User: The target is a YbaB/EbfC DNA-binding family protein from Phytohabitans flavus.

Target sequence: MSARDQAWLDEMADAERHEQLARAATSAMEEYGAGAARLASSTVEGRTRDGWVVVKVDGTGEVHQVTLRPEAVTRYSPSALGKVVTHTLRTAQLRAREAFEREVAKLSEPPALAESDELLRRARLD

Starting antibody Fv, with heavy (HC) and light (LC) chains each numbered sequentially: VH: EVQLVESGGGLVQPGGSLRLSCAASGFDIIDNAMHWVRQAPGKGLEWVAYIIPLVGETYYADSVKGRFTISADTSKNTAYLQMNSLRAEDTAVYYCARQPLLYKNFLLALDYWGQGTLVTVSS VL: DIQMTQSPSSLSASVGDRVTITCRASQSNIFRLAWYQQKPGKAPKLLIYSASKLYSGVPSRFSGSRSGTDFTLTISSLQPEDFATYYCQQSSDDGSTFGQGTKVEIK

A model of the two together, with the target as the first chain:
Amino acid sequence: MSARDQAWLDEMADAERHEQLARAATSAMEEYGAGAARLASSTVEGRTRDGWVVVKVDGTGEVHQVTLRPEAVTRYSPSALGKVVTHTLRTAQLRAREAFEREVAKLSEPPALAESDELLRRARLD
Amino acid sequence: EVQLVESGGGLVQPGGSLRLSCAASGFDIIDNAMHWVRQAPGKGLEWVAYIIPLVGETYYADSVKGRFTISADTSKNTAYLQMNSLRAEDTAVYYCARQPLLYKNFLLALDYWGQGTLVTVSS
Amino acid sequence: DIQMTQSPSSLSASVGDRVTITCRASQSNIFRLAWYQQKPGKAPKLLIYSASKLYSGVPSRFSGSRSGTDFTLTISSLQPEDFATYYCQQSSDDGSTFGQGTKVEIK
């Protein structure tokens, strides 16, 4: 095998590796986008244990609804009710953030990248 | 200045009861979760319980459920731990600590601790 | 229940060394993690919250990081005042769990 033949074979292996990496990056971006869309279309609910204050945020943490039962407006002073709603919203938003971070964690090692590395190892690209 | 001062520790026989107090100053306990964390001599930290005084919600470690009761009196700015049916393994320094609930970053950590109060359960 | 396995249980290091302490969570859904420093006879002090955020007033030589279920506290250049026991803590809606602690001794 001539030096020219070896250089051509090396170039072909590099091109395959770059294509594999490009496909892996595209797949990771698509999985991230699908996860984000799923979170945005979902509802994350927060509520007090008694159920008198209920909040709904979407998976991105955006506030969609606050519902107060009659018991909430008669039991709490206006100042206390404001604090209760704030606490309930922050809890729901924390849960939404944690769900988002869980989806991002699924993307930390996309299967296509792992398969790409394995294919290159098997091909023994030294 | 934020301070937490525990009191009420002491020597008690097994099966006995004690009530610990955590007097807070420099902040309102209604804006926080208040925690009890204990440390047996020469051992690590063990979380015991917390209360969210704003909504009256309480949570306990399995090791103390049914025996301990956490409570708060917002007018006295004080949290309490009622400990019943005490056992030798409850011997520890008991710390109170706060968790800010209205802090911008929603601090899920204990940023201020008291000095602790010693509870000794022995015959 | 969530278990936090902290390692090493103790270590010795010289002033200026880079020190790394690890907590491993028994579950992959842990995001609420804090690190504390405790000196003998004293209450713990908060160093890191939310796995990687430096608490106010804590020296910048302390940092936290996460990789999957592994959480790491790093001291980039150990100082004489850093000998202490270090604890990780996870929190959930139902309670909290501490790691067993890591004692750092300075030669």
């Amino acid at each position: 095998m001539s030096a020219r033949d070896q250089a051509w074979l090396d170039e072909m292996a590099d091109a395959e590796r770059h294509e594999q990496l490009a496909r892996a990056a595209t797949s990771a971006m698509e999985e991230y986008g699908a996860g984000a869309a799923r979170l945005a279309s979902s509802t994350v609910e927060g509520r007090t244990r008694d159920g008198w204050v209920v909040v709904k945020v979407d998976g991105t943490g955006e506030v969609h609804q606050v519902t107060l039962r009659p018991e909430a407006v008669t039991r709490y002073s206006p100042s206390a009710l404001g604090k209760v709603v704030t606490h309930t919203l922050r809890t729901a938003q924390l849960r939404a953030r944690e769900a988002f971070e869980r989806e991002v964690a699924k993307l930390s090692e996309p299967p296509a990248l792992a398969e790409s590395d394995e294919l290159l190892r098997r091909a023994r690209l030294d | 200045e934020v301070q937490l001062v525990e009191s009420g520790g002491g020597l008690v026989q097994p099966g006995g009861s004690l009530r610990l107090s955590c007097a807070a100053s420099g902040f309102d306990i209604i804006d926080n979760a208040m925690h009890w964390v204990r440390q047996a001599p020469g051992k690590g930290l063990e979380w015991v319980a917390y209360i969210i005084p704003l909504v009256g919600e309480t949570y306990y470690a399995d090791s103390v459920k049914g025996r301990f009761t956490i409570s708060a009196d917002t007018s006295k700015n004080t949290a309490y731990l009622q400990m019943n049916s005490l056992r030798a393994e409850d011997t520890a320094v008991y710390y109170c600590a706060r968790q800010p609930l209205l802090y911008k970053n929603f601090l899920l950590a204990l940023d201020y601790w008291g000095q602790g109060t010693l509870v000794t359960v022995s015959s | 229940d969530i278990q936090m396995t902290q390692s090493p249980s103790s270590l010795s290091a010289s002033v200026g060394d880079r020190v790394t302490i690890t907590c491993r969570a028994s579950q992959s859904n842990i995001f609420r993690l804090a690190w504390y420093q405790q000196k003998p006879g004293k209450a713990p002090k908060l160093l890191i919250y939310s796995a990687s955020k430096l608490y106010s007033g804590v020296p910048s030589r302390f940092s936290g990081s996460r990789s999957g279920t592994d959480f790491t506290l790093t001291i980039s250049s150990l100082q004489p005042e850093d000998f202490a026991t270090y604890y990780c803590q996870q929190s959930s809606d139902d309670g909290s769990t501490f790691g067993q602690g890591t004692k750092v001794e300075i030669k």

All structures and effects here come from comparing computed predictions of the interface, and none is measured.

The first candidate combines HC Leu108Ile and LC Arg32Tyr. Both original residues lie against target Leu94, and Arg32 also forms a salt bridge with target Glu98. How does it fare?

Reply: It scores far below the starting design, which remains the baseline. No reliable binding arrangement emerges, so the new contacts are unknown. Tyrosine cannot replace arginine's positive charge beside Glu98, a plausible cost, though isoleucine's different branching may also matter.

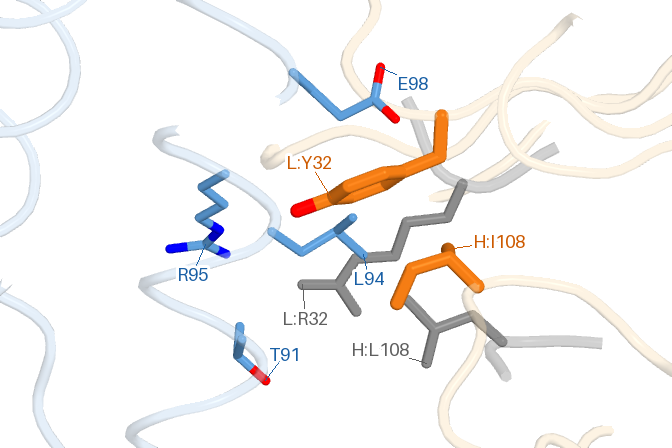
LC Arg32Tyr and HC Leu108Ile are shown near target Leu94 and Glu98, with old side chains gray, new ones orange and target residues blue. These views use one predicted model apiece and draw its polar contacts as dashes; only those that persist from model to model count as bonds in the text.

User: What about HC Asp31Trp with HC Val55Trp? Asp31 makes a salt bridge to target Lys83, and Val55 rests on target Val84.

Reply: This pair is predicted to diminish binding greatly, and the antibody cannot be placed with confidence. Removing a charge pair while adding two bulky rings probably asks too much of this surface.

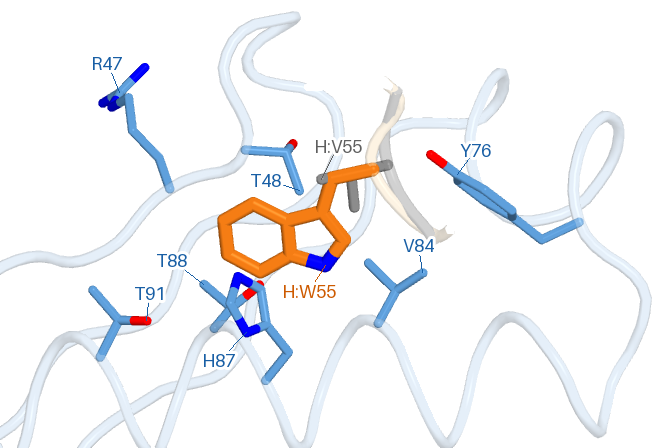
HC Val55Trp is laid onto the earlier design's pose near target Tyr76, Val84 and His87.

User: Next come HC Asn105Gly and HC Phe106Tyr in CDR-H3. Asn105 has no consistent contact, while Phe106 lies against target Arg90 and Leu94.

Reply: The candidate is superior by the score, so both mutations enter the baseline. Gly105 grazes Arg90, Tyr106 keeps Arg90 but leaves Leu94, and HC Leu102 now also meets Arg90. Glycine's flexibility may let the loop settle around that arginine, although the two effects cannot be separated.

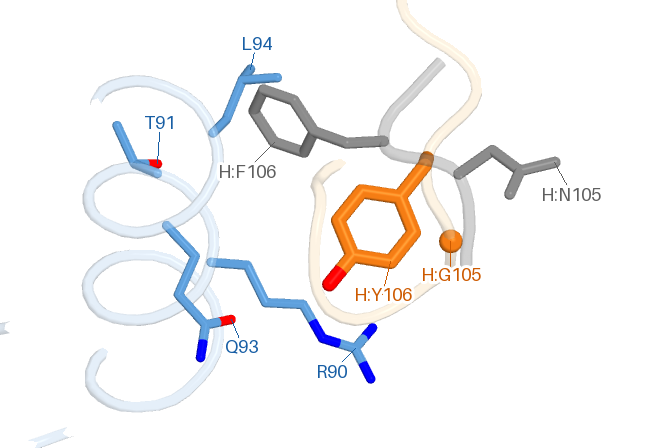
HC Phe106Tyr and HC Asn105Gly appear with target Arg90, Thr91, Gln93 and Leu94.

User: Suppose HC Asp31, the partner of target Lys83, changes together with LC Asn29, which touches target Arg102. What do HC Asp31Asn and LC Asn29Arg do?

Reply: They are expected to hurt badly, and the predicted placement is too uncertain to read contacts from. Asparagine keeps aspartate's shape but lacks its charge, while the new arginine would put a positive charge near Arg102. Either could explain the drop.

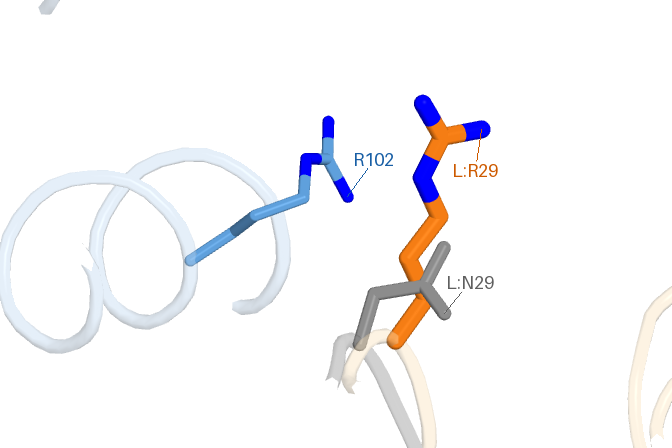
LC Asn29Arg is overlaid on the earlier design's pose beside target Arg102.

User: How about HC Leu54Tyr and LC Phe31Tyr? Leu54 covers target Lys83 and Val84, and Phe31 sits against target Glu98, Glu101 and Arg102.

Reply: The result is far inferior by the score, with no dependable model of the complex. Tyrosine may be too large at HC 54, or its hydroxyl may be awkward to accommodate at LC 31.

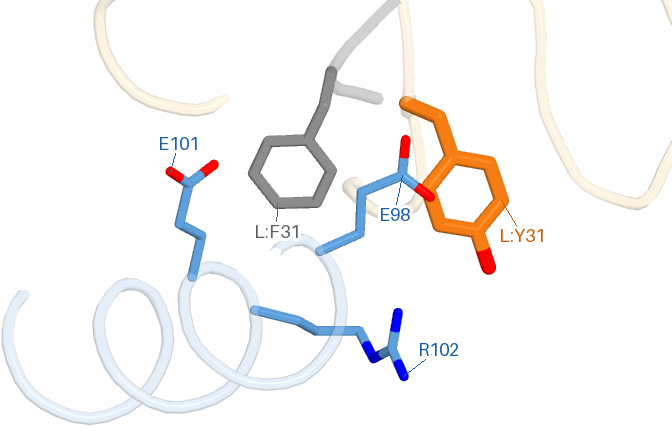
LC Phe31Tyr is superimposed on the earlier design's pose with target Glu98, Glu101 and Arg102.

User: Now consider HC Leu102Phe with LC Lys53Arg. Leu102 touches target Arg90 and Thr91, and its backbone hydrogen-bonds to Arg90. Lys53 has no stable partner.

Reply: This is predicted to boost binding, and the baseline takes both mutations. Phe102 lies across target Lys83, Thr86 and His87, while the backbones of HC Leu101 and Tyr103 now hydrogen-bond to Arg90. LC Phe31 loses target Arg102. Since Arg53 also lacks a stable partner, the likelier contributor is the broad ring covering the helix, though it is not tested alone.

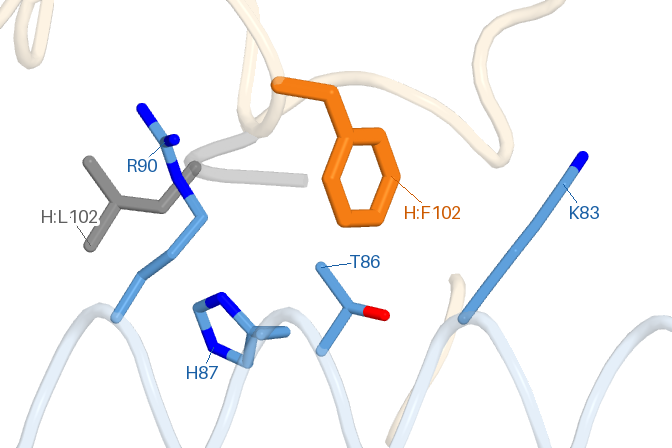
HC Leu102Phe is shown with target Lys83, Thr86, His87 and Arg90, with the old binder laid onto the new pose.

User: What happens with HC Tyr103Asp and LC Phe31His? Tyr103 bonds through its backbone to target Arg90, and Phe31 now contacts target Leu94, Glu98 and Glu101.

Reply: It scores below the baseline and is set aside. Asp103 makes no lasting contact, despite a charge that might attract Arg90. His31 touches and hydrogen-bonds to target Arg97 and Glu101, but leaves Leu94 and Glu98. The new polar contacts apparently do not repay the lost packing and backbone bond.

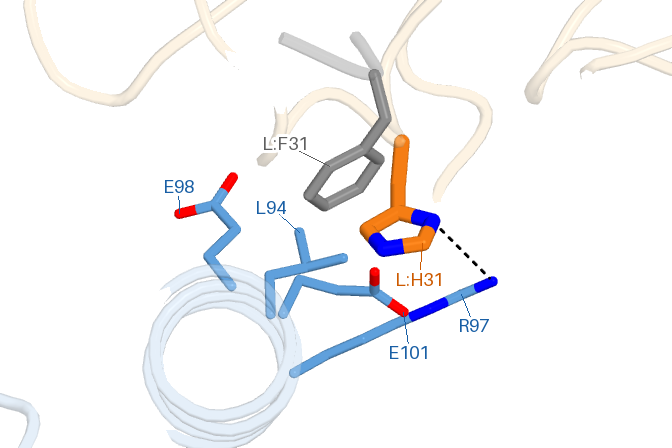
LC Phe31His is drawn among target Leu94, Arg97, Glu98 and Glu101.

User: In CDR-H2, take HC Leu54Ile and HC Glu57Val. Leu54 rests on target Lys83 and Val84, while Glu57 lies along target Arg49 and hydrogen-bonds to its backbone.

Reply: A large loss of binding is predicted. Ile54 keeps those neighbors and adds target Ala80, and HC Val55 gains target His87. However, Val57 only brushes Arg49, and HC Thr58 loses its backbone bond and HC Tyr59 its packing with that residue. Valine's side chain cannot hydrogen-bond, so a loosened hold on this target loop is the likely cause.

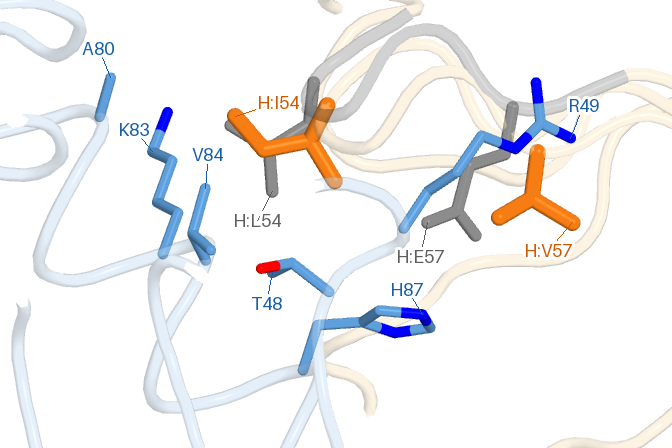
HC Leu54Ile and HC Glu57Val are shown near target Arg49, Ala80, Lys83 and Val84.

User: Another candidate pairs HC Tyr106Phe with LC Phe31Tyr. Tyr106 leans on target Arg90, and Phe31 on target Leu94, Glu98 and Glu101.

Reply: It falls far below the baseline in score. Phe106 still meets Arg90, but Tyr31 retains only Glu98. The antibody shifts, costing HC Glu57 its hydrogen bond and HC Tyr59 its packing at target Arg49. A poor fit at LC 31 may be disturbing the distant end of the interface.

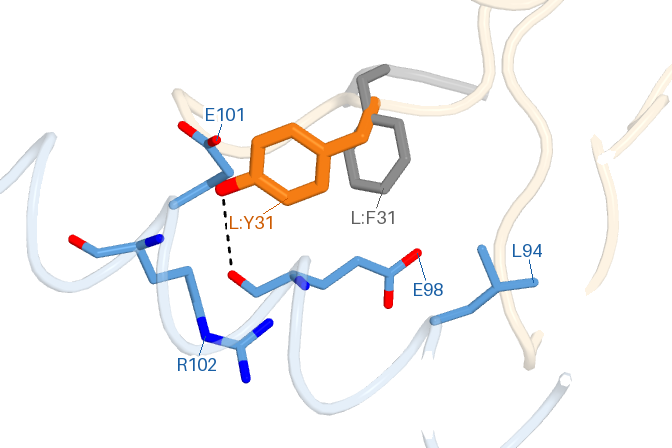
LC Phe31Tyr appears with target Leu94, Glu98, Glu101 and Arg102.

User: And if LC Phe31Tyr accompanies HC Lys104Pro? Phe31 has those same neighbors, and Lys104 makes no regular contact.

Reply: That is expected to hurt greatly too. Pro104 finds no partner, Tyr31 again holds only Glu98, and the antibody moves. HC Thr58 and Tyr59 lose contacts with target Arg49, and HC Tyr103 loses its bond to target Arg90. Proline may constrain the loop, but three poor candidates sharing Tyr31 cast suspicion on its hydroxyl.

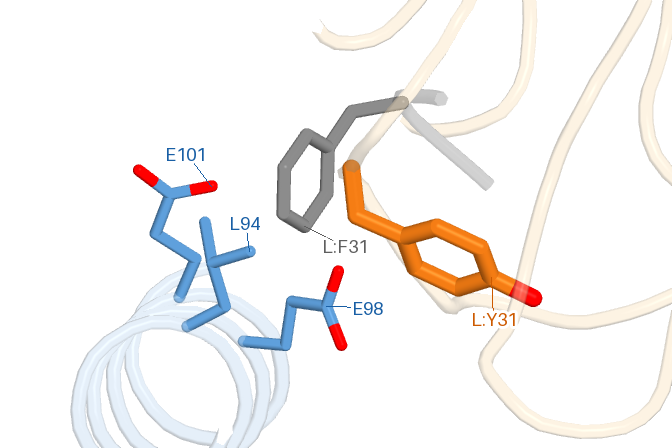
LC Phe31Tyr is pictured beside target Leu94, Glu98 and Glu101.

User: What about HC Tyr106Phe with LC Asn29Ser? Tyr106 contacts target Arg90, while Asn29 now just skims target Glu98 and Arg102.

Reply: The score is about level, and the baseline stays. Phe106 touches both Arg90 and target Leu94, and Ser29 settles against Arg102. The hydroxyl at HC 106 looks dispensable, which points further to LC Tyr31 as the problem in their earlier pairing.

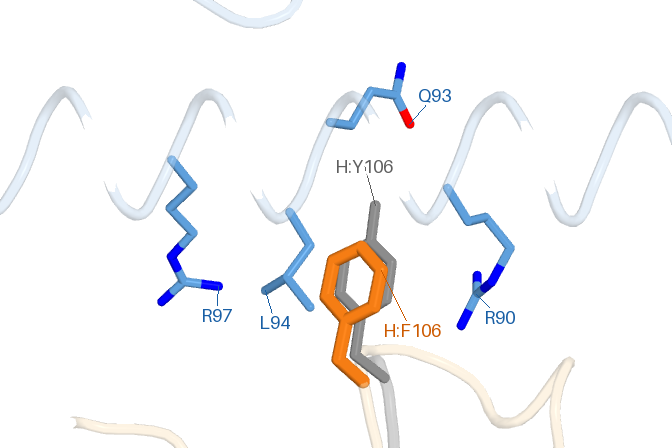
HC Tyr106Phe is shown with target Arg90, Gln93, Leu94 and Arg97.

User: Take HC Val55Leu and HC Phe102Gly. Val55 touches target Val84, and Phe102 spans target Lys83, Thr86 and His87.

Reply: This candidate is markedly inferior by the score. Leu55 keeps Val84 and adds a backbone hydrogen bond to target Arg75, but Gly102 scarcely reaches target Arg90. CDR-H3 gains contacts with His87 and target Arg97, while HC Tyr103 and Tyr106 lose Arg90 and HC Leu108 loses target Leu94. Removing the ring probably deprives the loop of an anchor.

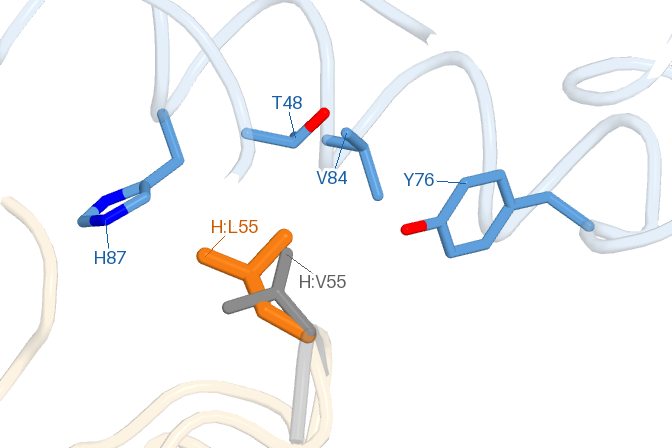
HC Val55Leu is drawn near target Thr48, Tyr76, Val84 and His87.

User: How do HC Gly56Phe and HC Tyr106Phe compare? Gly56 has no consistent contact, and Tyr106 rests on target Arg90.

Reply: Predicted binding is essentially unchanged, so neither is adopted. Phe56 reaches target Arg75 and Tyr76, Phe106 meets Arg90 and target Leu94, and LC Phe31 regains target Arg102. LC Arg53 also approaches the like-charged target Arg97, which might offset the added packing.

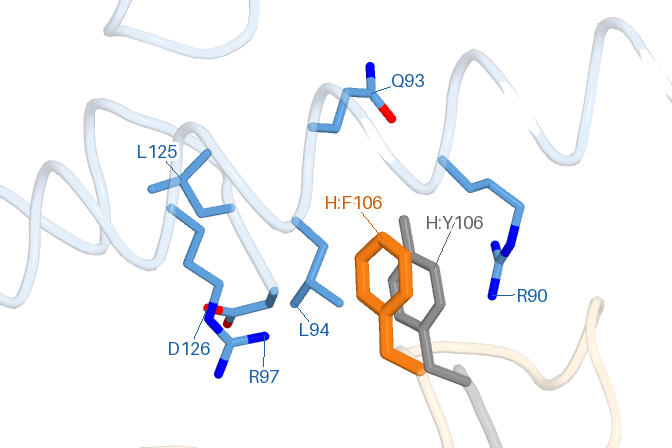
HC Tyr106Phe appears near target Arg90, Leu94, Arg97 and Leu125.

User: What of HC Phe102Tyr with HC Leu108Arg? Phe102 covers target Lys83, Thr86 and His87, and Leu108 meets target Leu94.

Reply: They are expected to hurt, and the baseline is retained. The antibody shifts, with Tyr102 leaving that patch for target Arg90, to which HC Leu101 no longer bonds. Arg108 still touches Leu94, and LC Phe31 picks up target Arg102. Both mutations add polarity where nonpolar side chains seem to fit better.

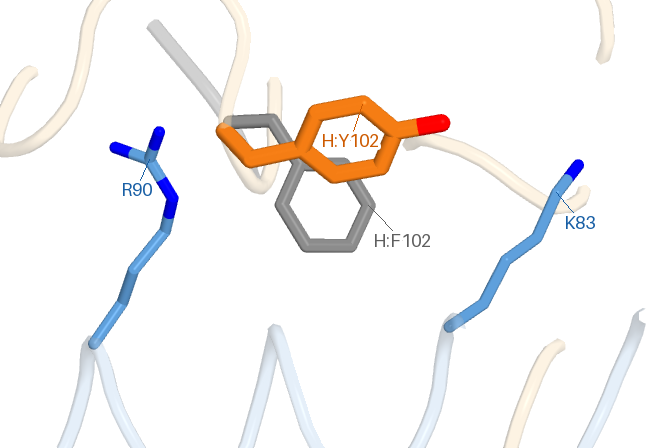
HC Phe102Tyr is shown with target Lys83 and Arg90, with the old binder laid onto the new pose.

User: And HC Tyr103Trp with HC Tyr106Thr? Both tyrosines engage target Arg90, Tyr103 through its backbone and Tyr106 by packing.

Reply: The pair is predicted to diminish binding sharply. Both new residues merely graze Arg90. HC Leu107 replaces HC Leu108 against target Leu94, and HC Tyr59 loses its packing on target Arg49. Threonine probably offers too little surface to arginine, and tryptophan may displace the loop.

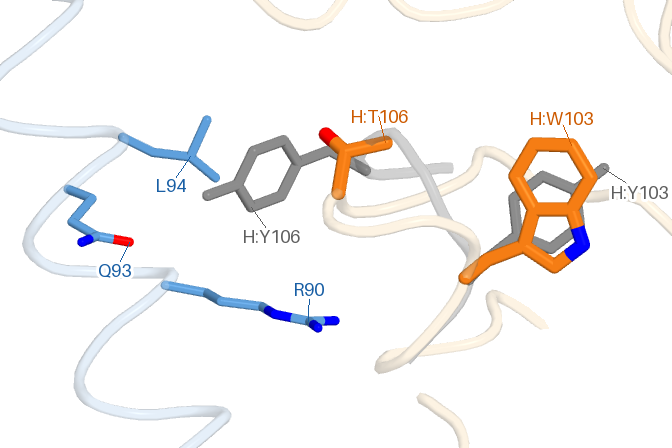
HC Tyr106Thr and HC Tyr103Trp are drawn with target Arg90, Gln93 and Leu94.

User: Which design is best overall, and what does this target want?

Reply: The best carries HC Leu102Phe, Asn105Gly and Phe106Tyr, plus LC Lys53Arg. It scores far above the start, with moderate confidence in the predicted interface.

Its sequence is: VH: EVQLVESGGGLVQPGGSLRLSCAASGFDIIDNAMHWVRQAPGKGLEWVAYIIPLVGETYYADSVKGRFTISADTSKNTAYLQMNSLRAEDTAVYYCARQPLFYKGYLLALDYWGQGTLVTVSS VL: DIQMTQSPSSLSASVGDRVTITCRASQSNIFRLAWYQQKPGKAPKLLIYSASRLYSGVPSRFSGSRSGTDFTLTISSLQPEDFATYYCQQSSDDGSTFGQGTKVEIK

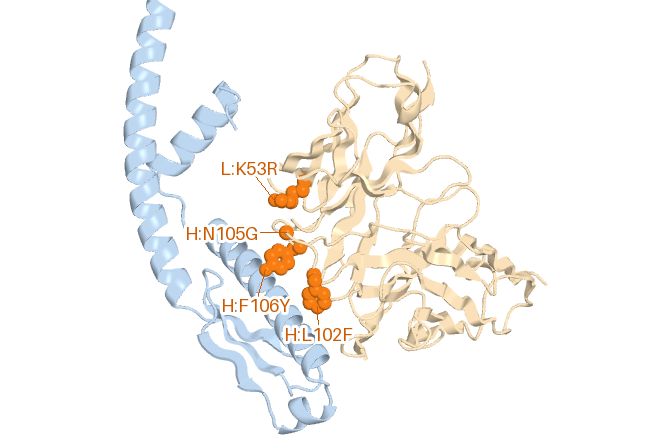
The whole final complex shows the target in pale blue, the binder in pale orange and the changed side chains as orange spheres.

The predictions favor a CDR-H3 fitted around target Arg90, with backbone hydrogen bonds from HC Leu101 and Tyr103, glycine at HC 105, and tyrosine or phenylalanine at HC 106. Nonpolar side chains suit the neighboring helical surface: HC Phe102 on target Lys83, Thr86 and His87, HC Leu54 and Val55 on target Val84, and HC Leu108 and LC Phe31 on target Leu94.

They also favor keeping HC Glu57, Thr58 and Tyr59 hydrogen-bonded to target Arg49, and the salt bridges from HC Asp31 to target Lys83 and LC Arg32 to target Glu98. LC Asp93 pairs with target Arg95 but is never varied.

Because mutations come in pairs, individual blame remains an inference. Still, the predictions argue against removing those charges, shrinking HC 102 or 106, or putting a more polar ring at LC 31 or HC 102.